# Nanobody design against UPF0235 protein E6I44_11725

The target is UPF0235 protein E6I44_11725 from a Chloroflexota bacterium.

Target sequence: MLALRRDGERVTFTIRVTSRAAANSVGGERDGALLVRVSAPPVEGKANRAVIVLLAEALGLPKSAVRVERGTTARTKRVSVPRDAEAALQRLTK

Starting nanobody, numbered sequentially along the chain: EVQLVESGGGLVQAGGSLRLSCVASGIDAEMTYTAWYRQPPGNERDWVATIISQDWYSADSVKGRFTVSRDNAKNTLYLQMNSLEPEDTATYYCWDANSIIWGQGTLVTVSS

Co-folded model of the target and the binder:
Amino acid sequence: MLALRRDGERVTFTIRVTSRAAANSVGGERDGALLVRVSAPPVEGKANRAVIVLLAEALGLPKSAVRVERGTTARTKRVSVPRDAEAALQRLTK
Amino acid sequence: EVQLVESGGGLVQAGGSLRLSCVASGIDAEMTYTAWYRQPPGNERDWVATIISQDWYSADSVKGRFTVSRDNAKNTLYLQMNSLEPEDTATYYCWDANSIIWGQGTLVTVSS
């Protein structure tokens, strides 16, 4: 089960990022965190940008609606999306 | 069982307009989170526009040209496409996040 924090108009959750993956993908859950795989190198800005693009596409959101809140250099990142996207977000953990 | 059926695709000249429909059956009373995606020939599927609750969003590439709307009485999502360009040629898909269902797609071809 994905751990979510609801804060007004947004929900915040944790992702666990694997860099330099063979392909970009999102899906599955481990220890309350959404699993995200990106082909981008573990270079700070590139990994965060790839995460934003991938999640926005998967949730049908503009890139500006997906924010990396903390962990700009770490494998574990805090991310927020609009609250209305919560159901779709939970679906990605399956 | 939930099904989404797109319609309204066809051949249209550049600069023209086209309106796509996505009719939902078997879905509960509200289509509160639904979207349009498109897949250009030989390319990956791209996000086009989404309606969430009372708000809507669109990709930069279609902003100002495409409008999404919903008719709850008919369980129908619409995509109004204006000022069409050849680059808009794609199979357009309706997606519902609540039921995790994709439609079958409707082809739009924009000729120059």

All structures and binding outcomes here are computational predictions, and none comes from an assay.

## CDR2 and the target's Asp84

Step 1 makes the edit I52N in the binder's CDR2, and predicted binding is greatly reduced relative to the starting design, which serves as the reference. Ile52 lies against the target's Asp84, whereas the Asn52 variant has no reliably modelled placement. A small polar amide may be a poor substitute for the branched hydrocarbon, even beside an acid.

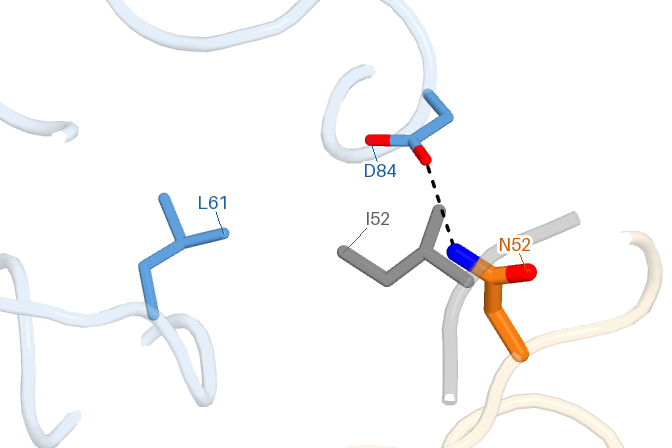
I52N is shown near the target's Leu61 and Asp84, with the old side chain gray, the new one orange and target residues blue. The close-ups each come from a single predicted structure, whose polar contacts are dashed; some don't hold up in repeat predictions, and the text doesn't count them.

Step 2 combines S53A and Y57W, both in CDR2, and ranks far worse. In the reference, Ser53 hydrogen-bonds to the target's Asp84, and the binder's Tyr57 rests on the target's loop residue Pro62. Alanine lacks the hydroxyl and tryptophan needs more room. Either could matter, but the variant's docking is too uncertain to tell.

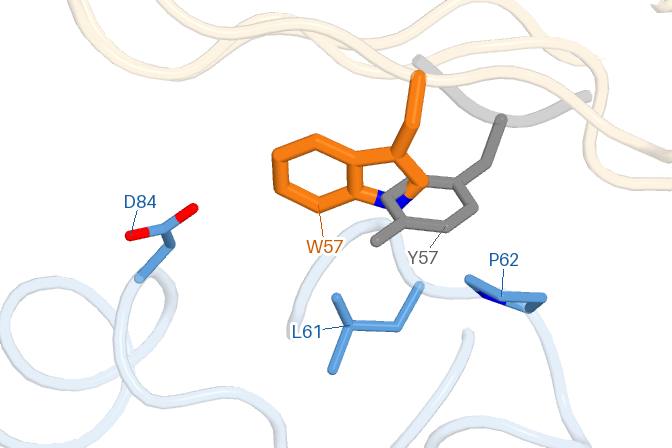
Y57W is shown with the target's Leu61, Pro62 and Asp84.

Step 3 pairs Y33D in CDR1 with S53R, and computed binding goes down. The binder's Tyr33 hydrogen-bonds to the backbone of the target's Leu59 and leans on its Asp84, Ala85 and Ala88. Aspartate gives up the ring and brings a negative charge toward Asp84. Arg53 could in principle pair with that target acid, but no dependable complex emerges. The starting design remains the reference.

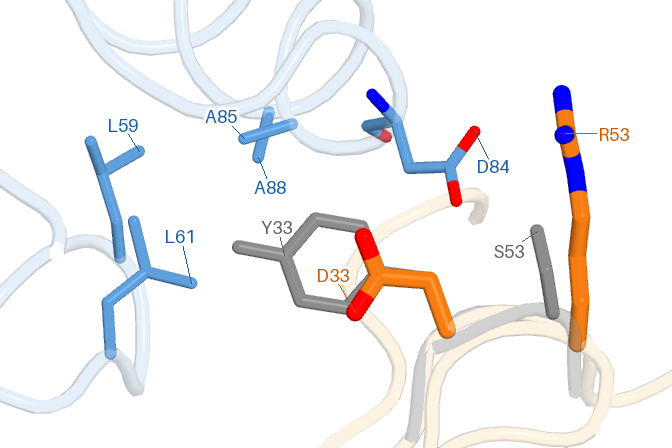
Y33D and S53R are laid onto the earlier design's pose, beside the target's Leu59, Leu61, Asp84, Ala85 and Ala88.

## CDR3 and the helix bearing Arg91

With I100A in CDR3, step 4 is predicted to bind better. Both the old isoleucine and the new alanine sit against the target's Arg91, so the contacts do not explain the gain. Perhaps a methyl group is enough beside this long, flexible side chain. The Ala100 design becomes the reference.

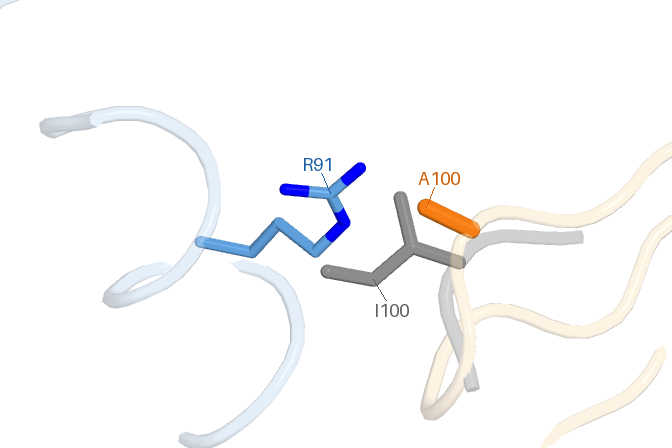
I100A is shown beside the target's Arg91.

Step 5 introduces A97I, also in CDR3, and predicted binding drops sharply. Ala97 only grazes the target's Ala88 and Arg91, and with isoleucine the model cannot settle on a binding position. The light contact evidently need not mean spare room, as a branched side chain may crowd the helix or disturb the binder's own loop.

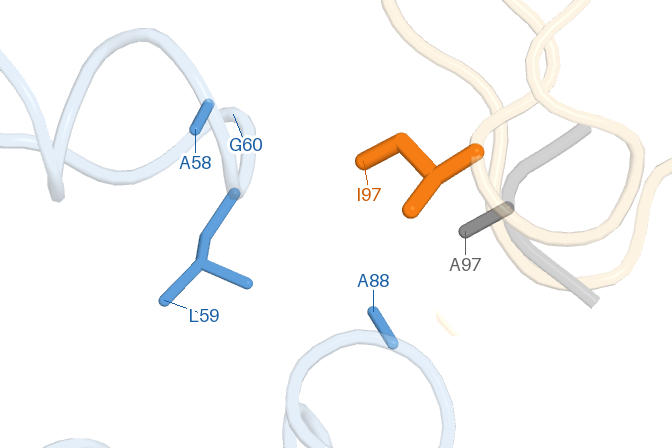
A97I is shown with the target's Ala58, Leu59, Gly60 and Ala88.

Step 6 makes two CDR3 edits, W95Y and N98I, and is inferior by the score. Trp95 covers the target's Leu59, while the smaller Tyr95 keeps no consistent hold on the target. Asn98 brushes the target's Ala87, and Ile98 extends this faint contact to Ala88 and Arg91. The binder's Tyr33 now rests on Leu59, and its Asp46 no longer sits close to the target's like-charged Glu57. Losing the tryptophan contact is a plausible cost, though the edits are not separated.

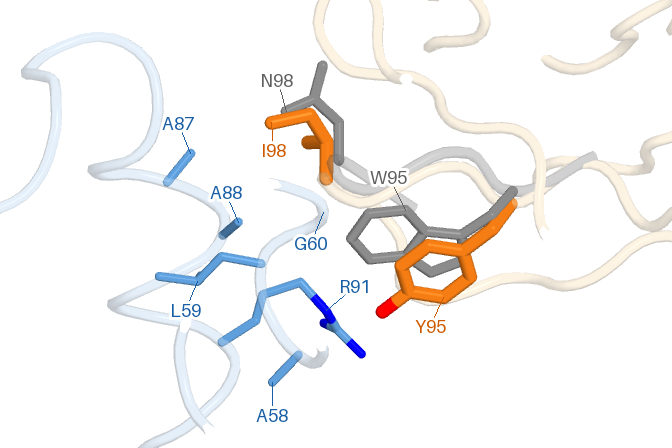
W95Y and N98I are shown with the target's Ala58, Leu59, Gly60, Ala87, Ala88 and Arg91.

## Tyr33 and the surroundings of Asp84

In step 7, Y33N and S53R together rank much worse than the Ala100 reference. Asparagine is probably too short to reproduce Tyr33's bond to the target's Leu59 backbone, and it has no ring to lay on Ala85 and Ala88. Arginine again displaces the serine that bonds to the target's Asp84. The variant finds no credible placement, so its own contacts cannot be judged.

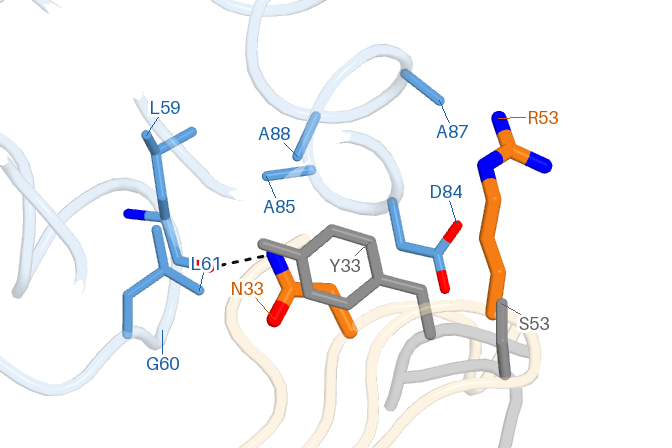
Y33N and S53R are shown among the target's Leu59, Gly60, Leu61, Asp84, Ala85, Ala87 and Ala88.

Step 8 tries Y33I with S53K, and computed binding falls steeply. Isoleucine keeps position 33 hydrophobic, but its side chain cannot hydrogen-bond to the target's Leu59. Lysine trades Ser53's hydrogen bond for a charge complementary to the target's Asp84. The complex is again unresolved, and this step alone cannot assign the loss to either edit.

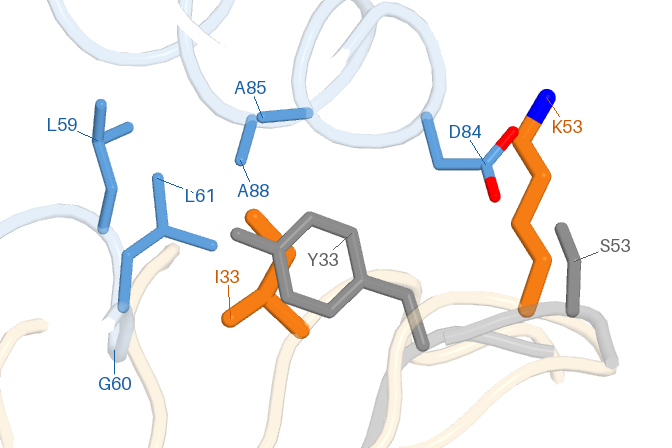
Y33I and S53K are shown among the target's Leu59, Gly60, Leu61, Asp84, Ala85 and Ala88.

The single edit of step 9, I52L, is predicted to bind worse. Leucine lies against the target's Asp84 just as isoleucine does, so the contacts offer no explanation. Since the two are isomers, the position appears sensitive to shape as well as hydrophobicity.

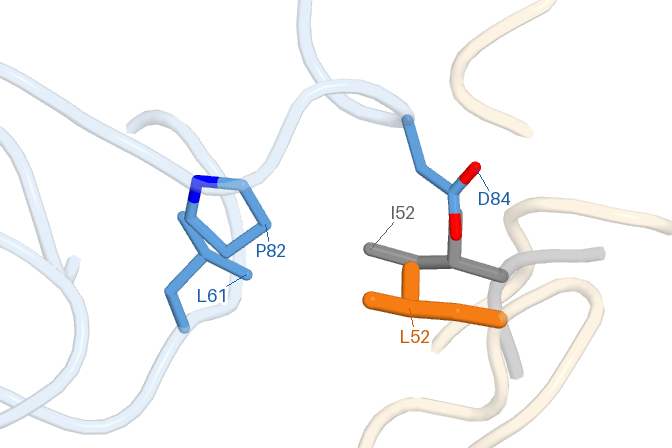
I52L is shown near the target's Leu61, Pro82 and Asp84.

Step 10 joins D55N in CDR2 with N98R in CDR3, and predicted binding is improved. The binder's Asp55 sits near the target's Asp84, and neutral Asn55 removes that pairing of like charges while touching it only lightly. Arg98 skims the target's Ala87 and Arg91, where Asn98 reaches only Ala87. Elsewhere, the binder's Tyr57 gains contact with the target's Leu61, and Ala97 settles against Ala88. Relief of repulsion is a reasonable reading, but neither edit is tested alone. Both enter the new reference.

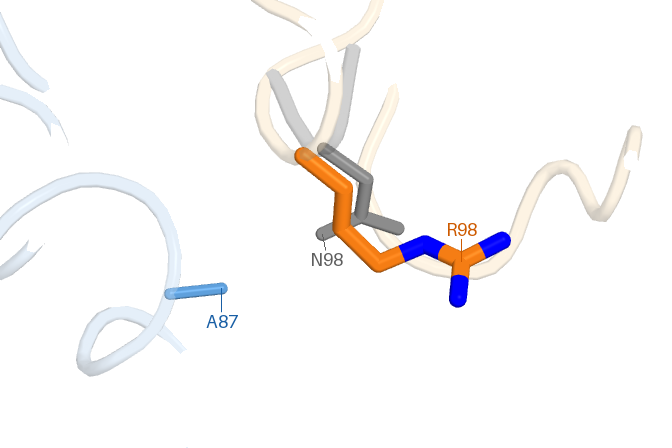
N98R is shown beside the target's Ala87.

## CDR2 and the Leu59 to Pro62 stretch

Step 11 combines I52Y and A97I, and the result is far inferior by the score. Where Ile52 meets only the target's Asp84, Tyr52 also reaches Leu61, Ala85 and Ala88 and hydrogen-bonds to the Leu59 backbone. Ile97 stays on the target's Ala88 and adds a backbone hydrogen bond to Arg91. However, the binder's Tyr33 loses its bond to Leu59 and its contacts with Ala85 and Ala88, shifting to Ala87. The new tyrosine seems to take over a site that is already well filled, and A97I is unfavorable even alone.

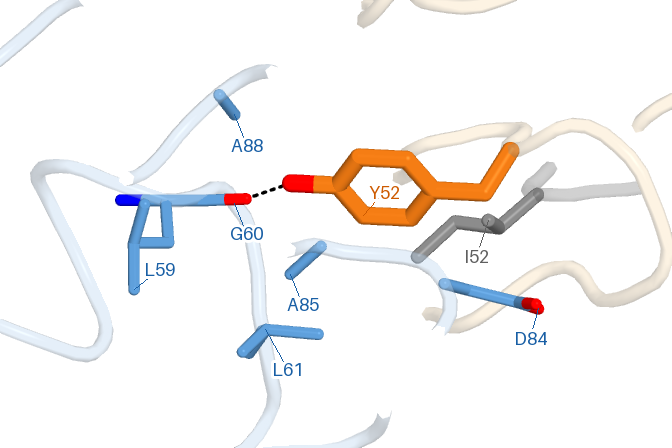
I52Y is shown among the target's Leu59, Gly60, Leu61, Asp84, Ala85 and Ala88.

Step 12 puts I52Y with A29I in CDR1, and predicted binding is again greatly reduced. Ala29 has no lasting contact with the target, Ile52 rests on the target's Asp84, and the variant yields no trustworthy docking. The larger ring at position 52 is a suspect, although an effect of Ile29 on the shape of CDR1 cannot be excluded.

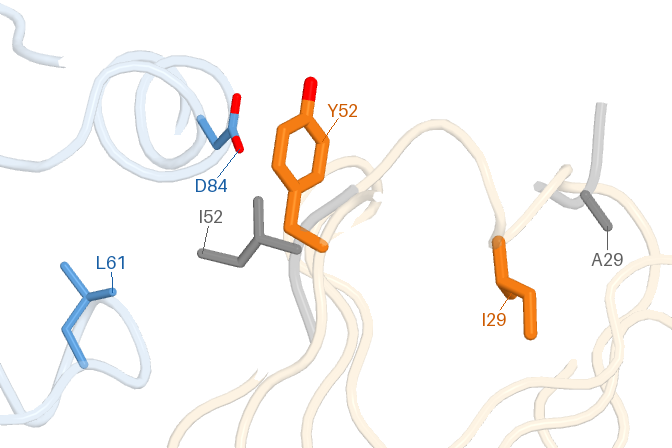
I52Y and A29I are laid onto the earlier design's pose, with the target's Leu61 and Asp84.

For step 13, the CDR2 edits are S53K and W56T, and computed binding goes up. In the current reference Ser53 makes only glancing contact with the target's Asp84, whereas Lys53 lies along it and forms a salt bridge. Neither Trp56 nor Thr56 engages the target consistently. The salt bridge is the likelier source of the gain, though W56T may act indirectly. This also points to Y33I as the liability in step 8, with the caveat that the backgrounds differ. The design with Lys53 and Thr56 becomes the reference.

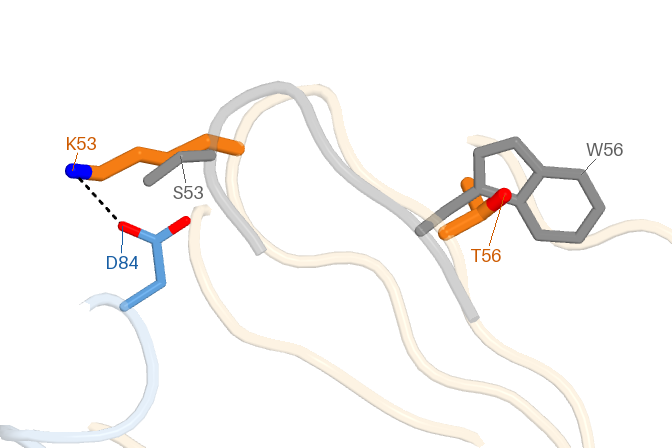
S53K and W56T are shown with the target's Asp84.

Step 14 makes T50H in CDR2 and A100S in CDR3, and ranks far worse. Thr50 hydrogen-bonds to the backbone of the target's Gly60, while Ala100 by now only brushes the target's Arg91. A histidine ring may not fit where the short threonine meets the loop, but the variant's placement is too uncertain to confirm this or to clear Ser100.

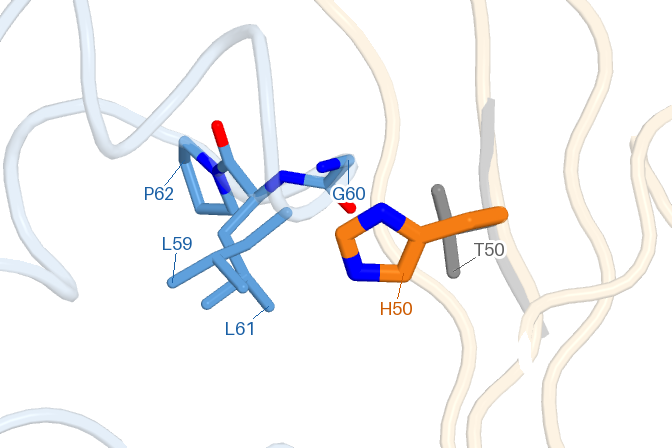
T50H is laid onto the earlier design's pose, next to the target's Leu59, Gly60, Leu61 and Pro62.

Step 15, with I52Y and the CDR3 edit S99N, is predicted to bind worse. Tyr52 keeps Ile52's contact with the target's Asp84, adds a hydrogen bond to it, and reaches Leu61 and Pro82. Asn99 loses the backbone hydrogen bond that Ser99 makes to the target's Arg91.

The rest of the interface shifts too. The binder's Tyr33 moves from the target's Ala88 to Leu61 and Asp84, and framework Tyr37 gains a bond to the target's Ala58 backbone. Framework Trp47 loses its hydrogen bonds to the target's Glu57 and Gly60. The local gains apparently fail to repay these losses.

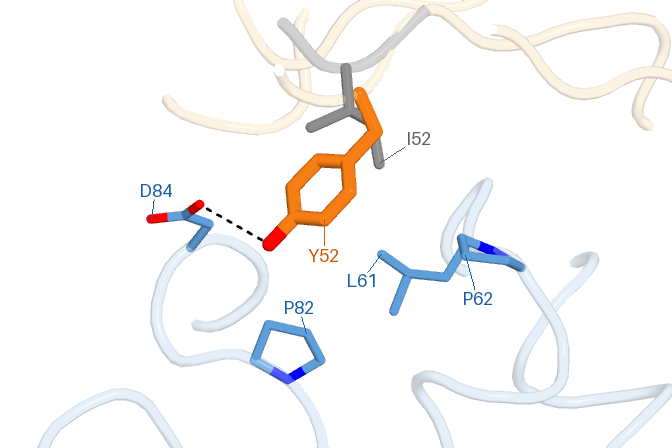
I52Y is shown with the old binder laid onto the new pose, near the target's Leu61, Pro62, Pro82 and Asp84.

## Contacts along the Asp84 to Arg91 helix

Step 16 pairs I52Q with A100T, and predicted binding suffers a large drop. Gln52 only grazes the target's Leu61, Pro82 and Asp84, in place of isoleucine's firmer seat on Asp84. Thr100 engages the target's Arg91 more closely than alanine and hydrogen-bonds to it. The binder's Tyr33 slides from the target's Ala88 to Asp84, Trp95 picks up Ala88, and Tyr57 lets go of Leu61. As in step 1, an amide at position 52 may be the weakness, though Thr100 could contribute.

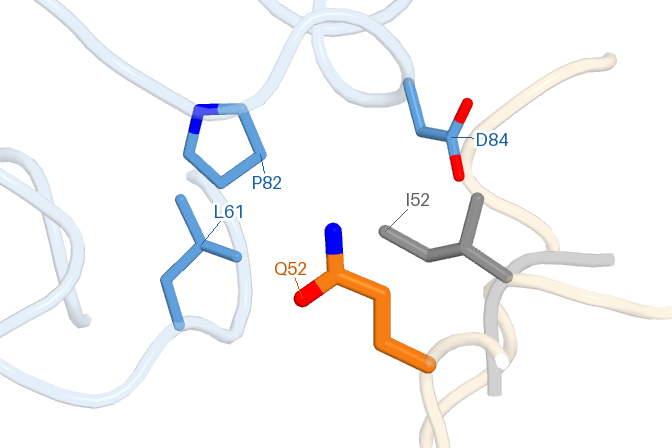
I52Q is shown near the target's Leu61, Pro82 and Asp84.

Step 17 combines Y33W and A97G, and is much inferior by the score. Tryptophan is aromatic but bulkier than Tyr33, and it lacks the hydroxyl for bonding to the target's Leu59 backbone. Glycine removes the methyl group that Ala97 sets against the target's Ala88. No well-defined complex is predicted, leaving either edit a possible cause.

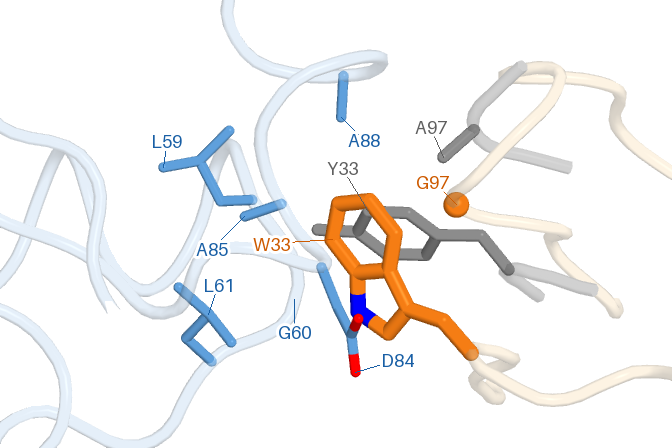
Y33W and A97G are shown among the target's Leu59, Gly60, Leu61, Asp84, Ala85 and Ala88.

In step 18, Y33N comes with A97T, and computed binding goes down heavily. In the reference both positions touch the target's Ala88, and Tyr33 also holds Leu59 and Ala85. The edits put polar groups against this nonpolar patch, which may explain why the variant lacks a reliable binding position. The reference stays as it is.

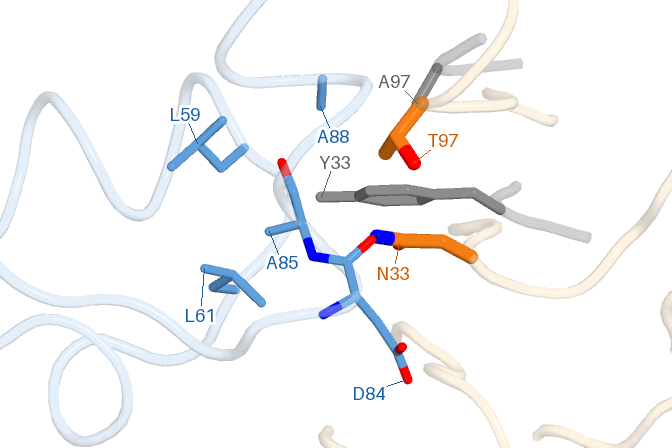
Y33N and A97T are shown with the target's Leu59, Leu61, Asp84, Ala85 and Ala88.

## What the target wants from a binder

The best design overall is that of step 13, carrying S53K, D55N, W56T, N98R and I100A. It is predicted to bind far better than the start, with moderate confidence in the modelled interface.

Final sequence: EVQLVESGGGLVQAGGSLRLSCVASGIDAEMTYTAWYRQPPGNERDWVATIIKQNTYSADSVKGRFTVSRDNAKNTLYLQMNSLEPEDTATYYCWDARSAIWGQGTLVTVSS

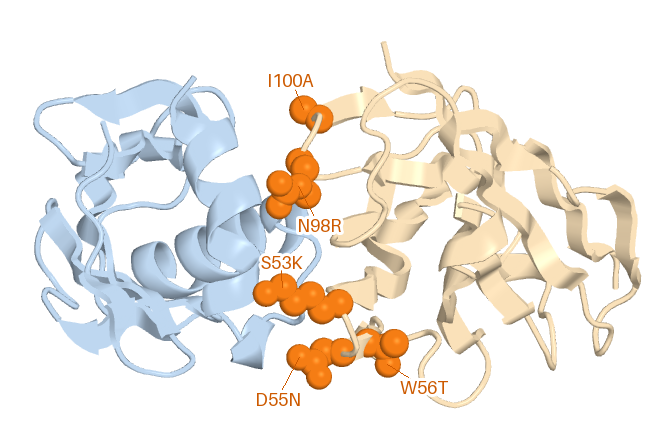
The whole final complex is shown with the target pale blue, the binder pale orange and the side chains that differ from the start as orange spheres.

The predictions favor a binder that meets the exposed backbone of the target's Glu57 to Pro62 stretch with hydrogen bonds and aromatic rings. The binder's Tyr37, Trp47 and Thr50 bond to the target's Gly60, and the first two also bond to Glu57. Trp95 covers the target's Leu59, while Trp47 and Tyr57 cover its Leu61 and Pro62. Tyr33 links this stretch to the target's Ala85 and Ala88, and every variant replacing it ranks worse, though always alongside a second edit. The binder's Asp46 remains near the target's Glu57, a possible repulsion that no edit addresses directly.

Around the target's Asp84, the predictions favor isoleucine at binder position 52, lysine at 53 and a neutral residue at 55, the last two on evidence from paired edits. Along the target's Ala88 and Arg91, they favor small side chains, with alanine at 97 and 100 and Ser99 supplying a backbone bond.

They argue against an acid near the target's Asp84, branched bulk at binder position 97, and amides, tyrosine or even leucine at 52. Above all, they discourage new contacts that come at the expense of those made by the binder's Tyr33 and Trp47.